# Substitutions in a minibinder against glutamine cyclotransferase

The target was a glutamine cyclotransferase from Actinomycetes, possibly a single domain of the enzyme.

Target sequence: MTVSGVDVTLPIVRELPAPGGYLCGLTFDGEFFWHSDQEAGEIYALAPDTGAVVRTLSCPRVRADLTVGGGVLCQVGGRPKRILLVDPVTGDVLGEKRVLPPSGRLCGVETSGVMMWLGLRGPAVVQLRDVATMTVRREFAVPGTPSGLTVAGDVVVYAEFEGAVLRAVDGRDGTLLAEAVVDGRPVGVTWDGAMIWYADFVGRRLAAVRLSDLLSARSTGRG

Starting minibinder, 63 residues: MKSPTSLKKAKRYRERKLKKMIAEYKKAAKSGNISEEQFKEALTALKAFFSDVEIVAKEEEEE

Structure prediction before any mutation:
Amino acid sequence: MTVSGVDVTLPIVRELPAPGGYLCGLTFDGEFFWHSDQEAGEIYALAPDTGAVVRTLSCPRVRADLTVGGGVLCQVGGRPKRILLVDPVTGDVLGEKRVLPPSGRLCGVETSGVMMWLGLRGPAVVQLRDVATMTVRREFAVPGTPSGLTVAGDVVVYAEFEGAVLRAVDGRDGTLLAEAVVDGRPVGVTWDGAMIWYADFVGRRLAAVRLSDLLSARSTGRG
Amino acid sequence: MKSPTSLKKAKRYRERKLKKMIAEYKKAAKSGNISEEQFKEALTALKAFFSDVEIVAKEEEEE
Repeated sequence: MTVSGVDVTLPIVRELPAPGGYLCGLTFDGEFFWHSDQEAGEIYALAPDTGAVVRTLSCPRVRADLTVGGGVLCQVGGRPKRILLVDPVTGDVLGEKRVLPPSGRLCGVETSGVMMWLGLRGPAVVQLRDVATMTVRREFAVPGTPSGLTVAGDVVVYAEFEGAVLRAVDGRDGTLLAEAVVDGRPVGVTWDGAMIWYADFVGRRLAAVRLSDLLSARSTGRG
Repeated sequence: MKSPTSLKKAKRYRERKLKKMIAEYKKAAKSGNISEEQFKEALTALKAFFSDVEIVAKEEEEE
């Protein structure tokens, strides 16, 4: 079934420059955007007002999304992909968490307290896991092929790189709430408390859209 | 396979970093920059994130 809103292009309401040539992860920690790049093998702290780089960390193992939690950066990286726990001051990897059982390729990650949301592809699922044990607490199939994801309240928002789409699902049961096309190619996605930001792989920028615009694309007459 | 000495150094390094992070949380709580409840939450999160964690040795040997 074709979901309404796939042909709606969300307006970009803010944008910031983003460093790097192979943009991967994006997260917001309340003070900085953190953005990772696979080509450069770097993680950047960016001033949220201007996009100015305030810190650069070496992380050659960057492979996908990142988030923050427990006082560290959580970078999807390595081969096979796992969660690297990275010191946000030095870039040192302090440990790794395996993502087992391996049911797909790990791409997206977003922390929520002592829980962690993961987006995987092949098969396409979203999971909620207990960080201490990495035990799956929720799992639901989602359409497309998730790249980065974030959470805004009870709504999980994930990108599909190949289709240039953002999708919103209900974090409690995986019900598809909305989807819409965005300009560029979204990789990492984060919620800053006001807007959904995505790292635009082709535009080499961070771009922001309103969550309400995304949700309205679905609510215009589709269930 | 990593050598026992390399793993031991990596474990000590991680422990020093964790102790420093805990000390910074304690300092912030004593100065009033975070509440006692925020301190407890930060400590709980730190412990959760560093549970069931594999050690990664640095690329070069360190003292």

The site combined nonpolar strand residues (V72, C74, L85, L94) with loops carrying G70, V114, V131 and the acidic D87 and D92. The binder met it with two helices and a trailing loop. Nothing here was made or assayed: all structures and effects on binding were computed. Each mutant was built from, and compared with, the working design, meaning the best one so far.

## Mutant 1

Y13K + Y25H + E54G was predicted to be deleterious. In helix 1, Y13 had hydrogen-bonded to target D92 and rested against L94; lysine formed a salt bridge with D92 but left L94. H25 lost the tyrosine's marginal contact. In the binder's loop, G54 gave up a backbone hydrogen bond to target E96 and a salt bridge to R98, losses that may have outweighed the new charge pair.

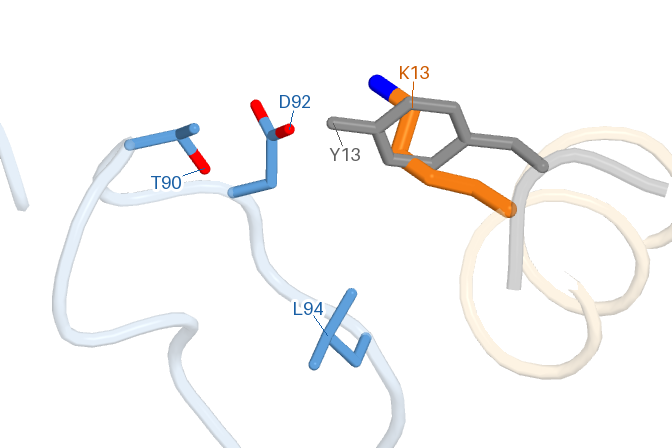
Y13K near target T90, D92 and L94, with the old side chain gray, the new one orange and the target blue. Throughout, dashed lines are the polar contacts of just the one model drawn; the text follows the consensus of the predictions, so the two can differ.

## Mutant 2

With M21F + L46P + F50W, computed binding went down sharply. No reliable pose emerged. M21 had lain against target G71, and F50 against V72, L85 and L94. Proline at 46, within helix 2, cannot donate a backbone hydrogen bond and may have distorted the helix, though the larger rings could also have contributed.

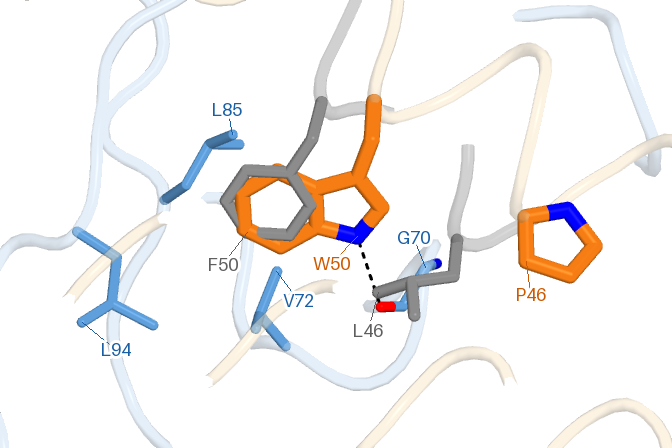
F50W and L46P beside target G70, V72, L85 and L94.

## Mutant 3

Predicted affinity fell steeply for R14G + S51Q + K58H. Glycine removed R14's packing against target L94 and probably weakened helix 1. In the loop, H58 lost the lysine's salt bridge to target D92, while Q51 kept the serine's contacts with K97 and A132, making it a less obvious cause.

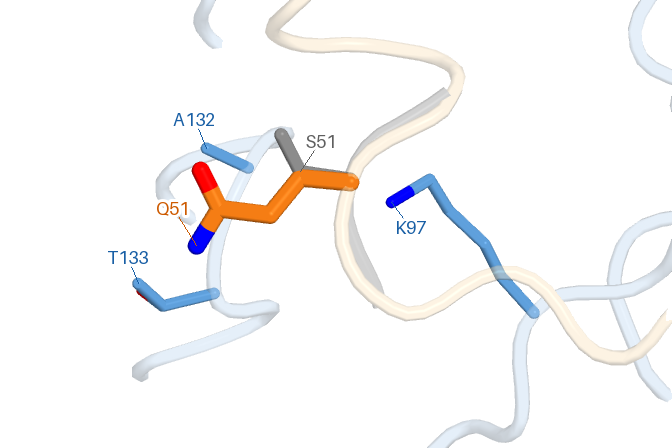
S51Q with target K97, A132 and T133.

## Mutant 4

Y13N + K17L + V53I was predicted to be strongly deleterious. The model could not place the binder with confidence. Leucine could not reproduce K17's salt bridge to target D87, and asparagine offered less surface than Y13 to lay against L94. Isoleucine enlarged a loop residue that had touched target L85, G95 and K97.

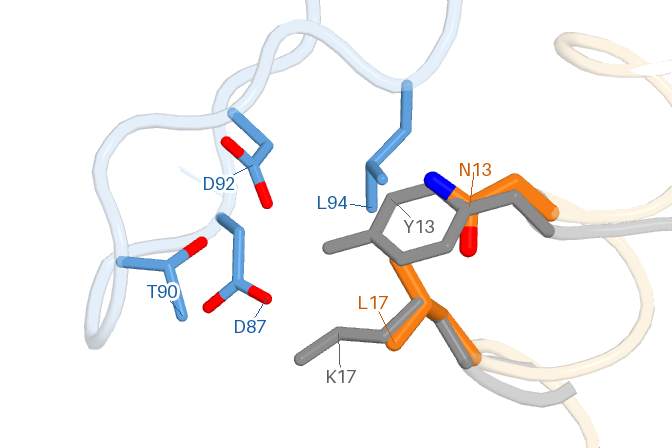
K17L and Y13N laid onto the earlier design's pose, near target D87, D92 and L94.

## Mutant 5

Under M21I + F49Q + V56T, the modelled interface deteriorated badly, leaving no dependable pose. F49 in helix 2 had covered target G69, G70, C74, T111 and V131, a largely nonpolar patch where a glutamine amide would probably be poorly satisfied. T56 likewise added polarity where valine had met target V93, and I21 replaced the methionine beside G71.

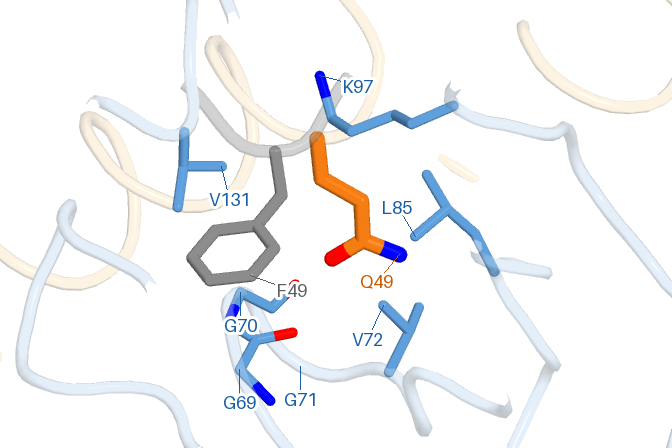
F49Q laid onto the earlier design's pose, among target G69, G70, L85 and V131.

## Mutant 6

K17R + A45M + F49L was predicted to be beneficial. A45 had only grazed the target, whereas methionine reached G69, G70, T111 and V131. The smaller L49 gave up target G70 and T111, added L85, and kept G69, C74, V131 and the backbone hydrogen bond to K97. The two helix 2 side chains thus appeared to share a surface that one ring had covered. R17 preserved the salt bridge to target D87. No substitution was tested alone, and all three entered the working design.

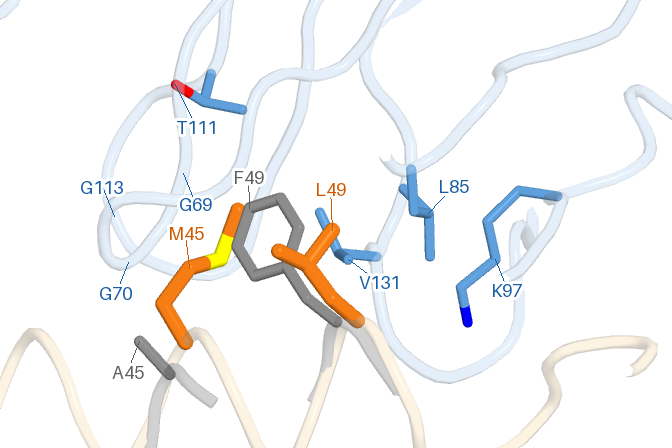
F49L and A45M against target G69, G70, L85, T111 and V131.

## Mutant 7

Computed binding went up with M21I + Y25H + S35T. The contacts did not explain why. I21 only brushed the target where methionine had packed against V72 and D87. H25 kept a hydrogen bond to the backbone of target G70 but lost that to G71, and T35, in a loop, made no lasting contact. Elsewhere, binder R14 gained a hydrogen bond to the backbone of target L94, while binder V53 lost packing. This mutant became the working design.

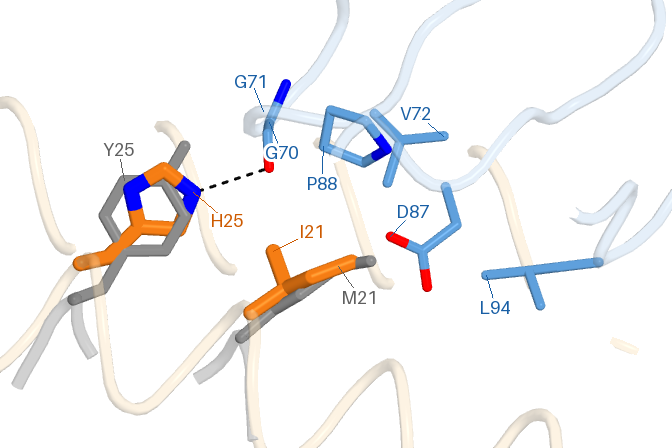
M21I and Y25H near target G70, G71, V72 and D87.

## Mutant 8

K8E + K40Q + E60V was predicted to be neutral. These positions, in helix 1, helix 2 and the tail, had no steady contact with the target before or after, which probably explained the tolerance of altered charges. The working design was kept.

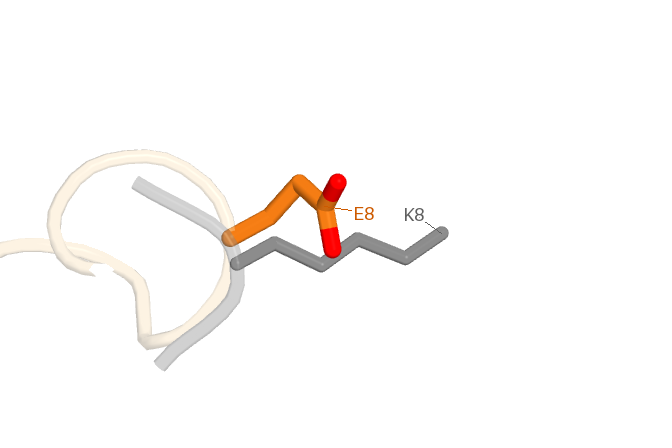
K8E, with no target residue close enough to be drawn.

## Mutant 9

For R17H + M45F + S51R, predicted affinity fell a long way. H17 reduced the salt bridge with target D87 to a hydrogen bond. F45 kept most of the methionine's partners but lost target G70, as did the hydrogen bond from binder H25. R51 traded the serine's hydrogen bond to the backbone of target A132 for one between its own backbone and K97.

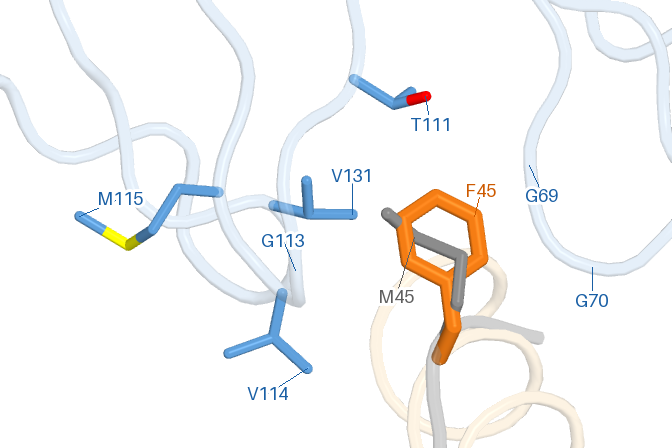
M45F among target G69, G70, T111, V114 and V131.

## Mutant 10

The modelled interface deteriorated greatly with R14K + L49M + F50Y. Each conservative substitution shed something: K14 the hydrogen bond to the backbone of target L94, M49 the packing against V131, and Y50 the packing against V72. Similar chemistry apparently did not guarantee a similar fit.

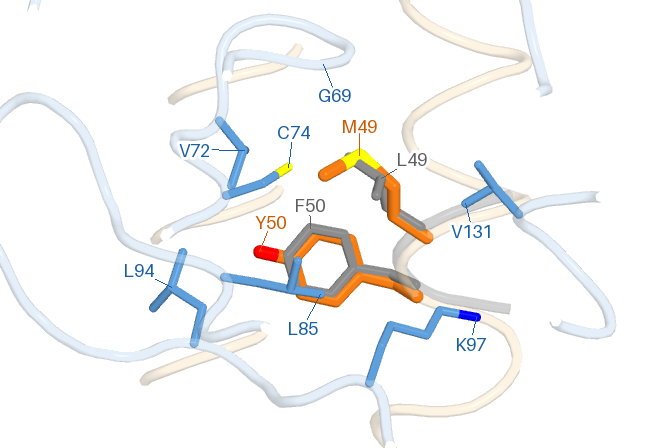
L49M and F50Y with target V72, L85, L94 and V131.

## Mutant 11

L46F + F50T + S51T sent computed binding far down. F46 retained the leucine's contacts with target G70 and V72, but T50 lost hold of V72, L85 and L94, probably being too short and polar for that patch. T51 still touched target A132 without hydrogen-bonding to its backbone.

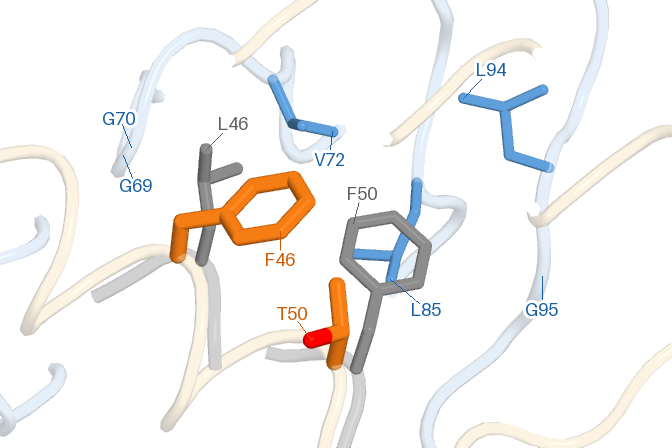
L46F and F50T beside target G70, V72, L85 and L94.

## Mutant 12

L46D + L49F + S51D was predicted to be highly deleterious. No trustworthy pose was found. Aspartate put a charge where L46 had packed against target G70 and V72, a likely desolvation cost, and another replaced the serine bonded to A132. Phenylalanine had fitted at 49 in the starting design, but might now have crowded binder M45.

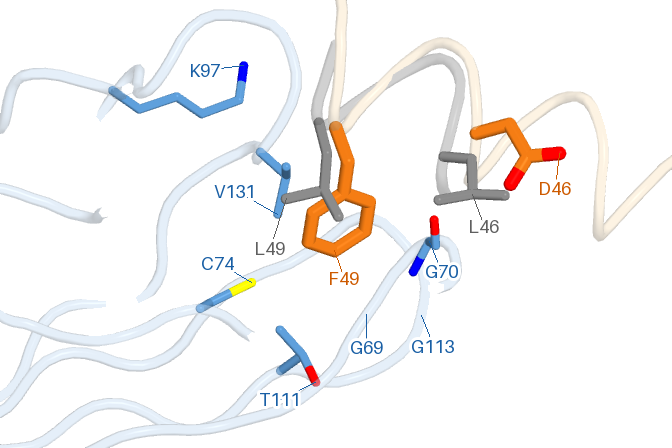
L49F and L46D near target G69, G70, C74 and V131.

## Mutant 13

Predicted affinity dropped severely with R17Y + M45K + L49I, and the binder's placement became uncertain. Tyrosine removed the positive partner of target D87, while lysine brought a charge to the methionine's place by V114 and V131. The β-branched I49 may also have suited helix 2 less well than leucine.

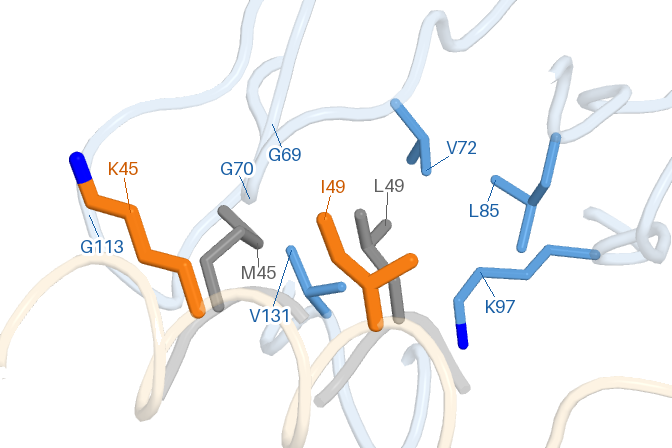
L49I and M45K near target G69, G70, L85 and V131.

## Mutant 14

Computed binding went down markedly for Y13F + L46M + F50L. Lacking the hydroxyl, F13 lost the hydrogen bond to target D92, and it also left L94. M46 lost target V72, and L50 reached only L85. All three remained hydrophobic, suggesting that reach and shape mattered as well.

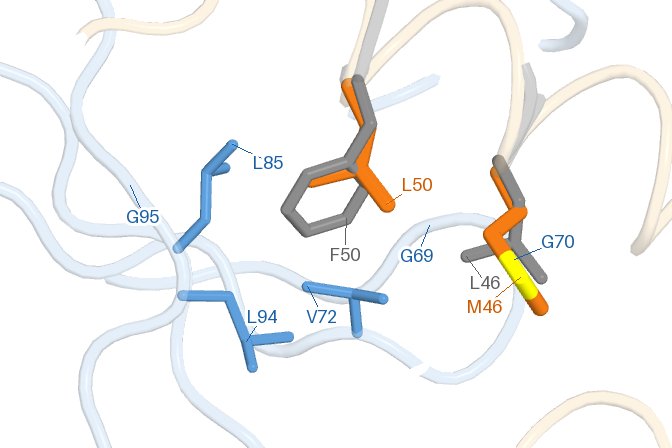
F50L and L46M with target G70, V72, L85 and L94.

## Mutant 15

With Y13I + A42D + F50W, the modelled interface deteriorated substantially. W50 kept the phenylalanine's partners, so its contacts did not account for the result. Likelier causes were I13, which lost target D92 and L94, and D42, which pressed a charge from helix 2 against target G70, only grazed by the alanine.

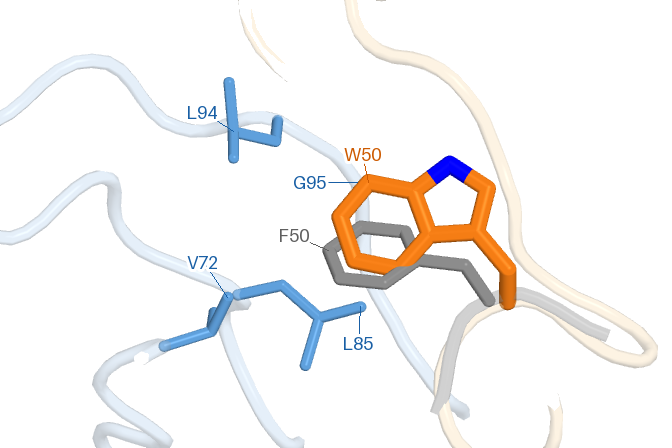
W50 from F50W against target V72, L85 and L94.

## Mutant 16

R17K + L18A + A42R was predicted to be very deleterious. K17 kept the salt bridge to target D87, A18 lost only a glancing contact with L94, and R42 scarcely met the target. Binder L46 slipped off target V72, but these small changes did not explain so large an effect. L18 may have helped support the binder's own fold.

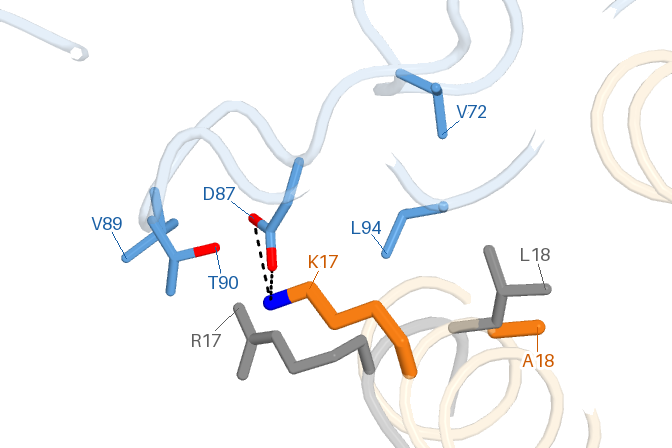
R17K and L18A near target V72, D87 and L94.

## Mutant 17

T44I + M45Q + L49Q lowered predicted affinity drastically. The pose shifted, and I44 loosened the threonine's contact with target V114. Q45 hydrogen-bonded to the backbone of target G70 and touched G113 but abandoned the methionine's packing, while Q49 lost G69, C74 and the backbone bond to K97. The new hydrogen bond seemingly could not replace nonpolar burial.

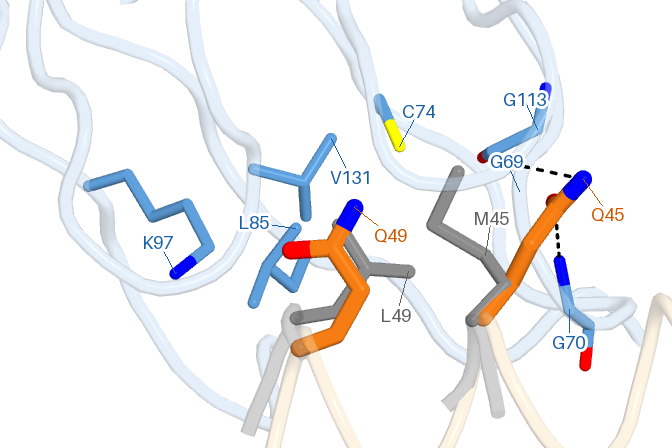
L49Q and M45Q among target G69, G70, C74, L85 and V131.

## What the target wants from a binder

The best design was mutant 7, carrying K17R + M21I + Y25H + S35T + A45M + F49L. Its modelled interface was confident, and its predicted binding far exceeded that of the start.

Final sequence: MKSPTSLKKAKRYRERRLKKIIAEHKKAAKSGNITEEQFKEALTMLKALFSDVEIVAKEEEEE

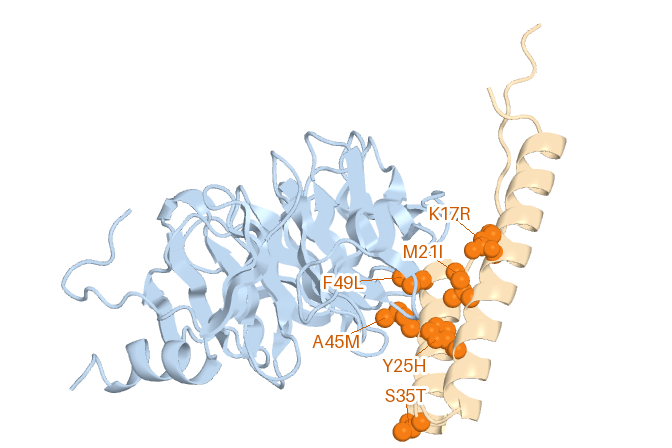
The final complex, with the target pale blue, the binder pale orange and side chains that differ from the start as orange spheres.

The predictions favored a nonpolar face on helix 2: M45 and L49 over target G69 and V131, L46 against G70 and V72, and F50 across V72, L85 and L94. Beside these, binder T44 met target V114, the backbones of A48 and L49 bonded to K97, and S51 bonded to the backbone of A132.

On helix 1, they favored polar groups able to pack as well: Y13 hydrogen-bonding to target D92, a positive residue at 17 pairing with D87, and R14 and H25 bonding to the backbones of L94 and G70.

They disfavored mutants with polar or charged residues in the nonpolar face, proline or glycine at the helical positions tried, or any tested replacement of F50. Because substitutions always came in groups, these preferences for individual positions remained inferences.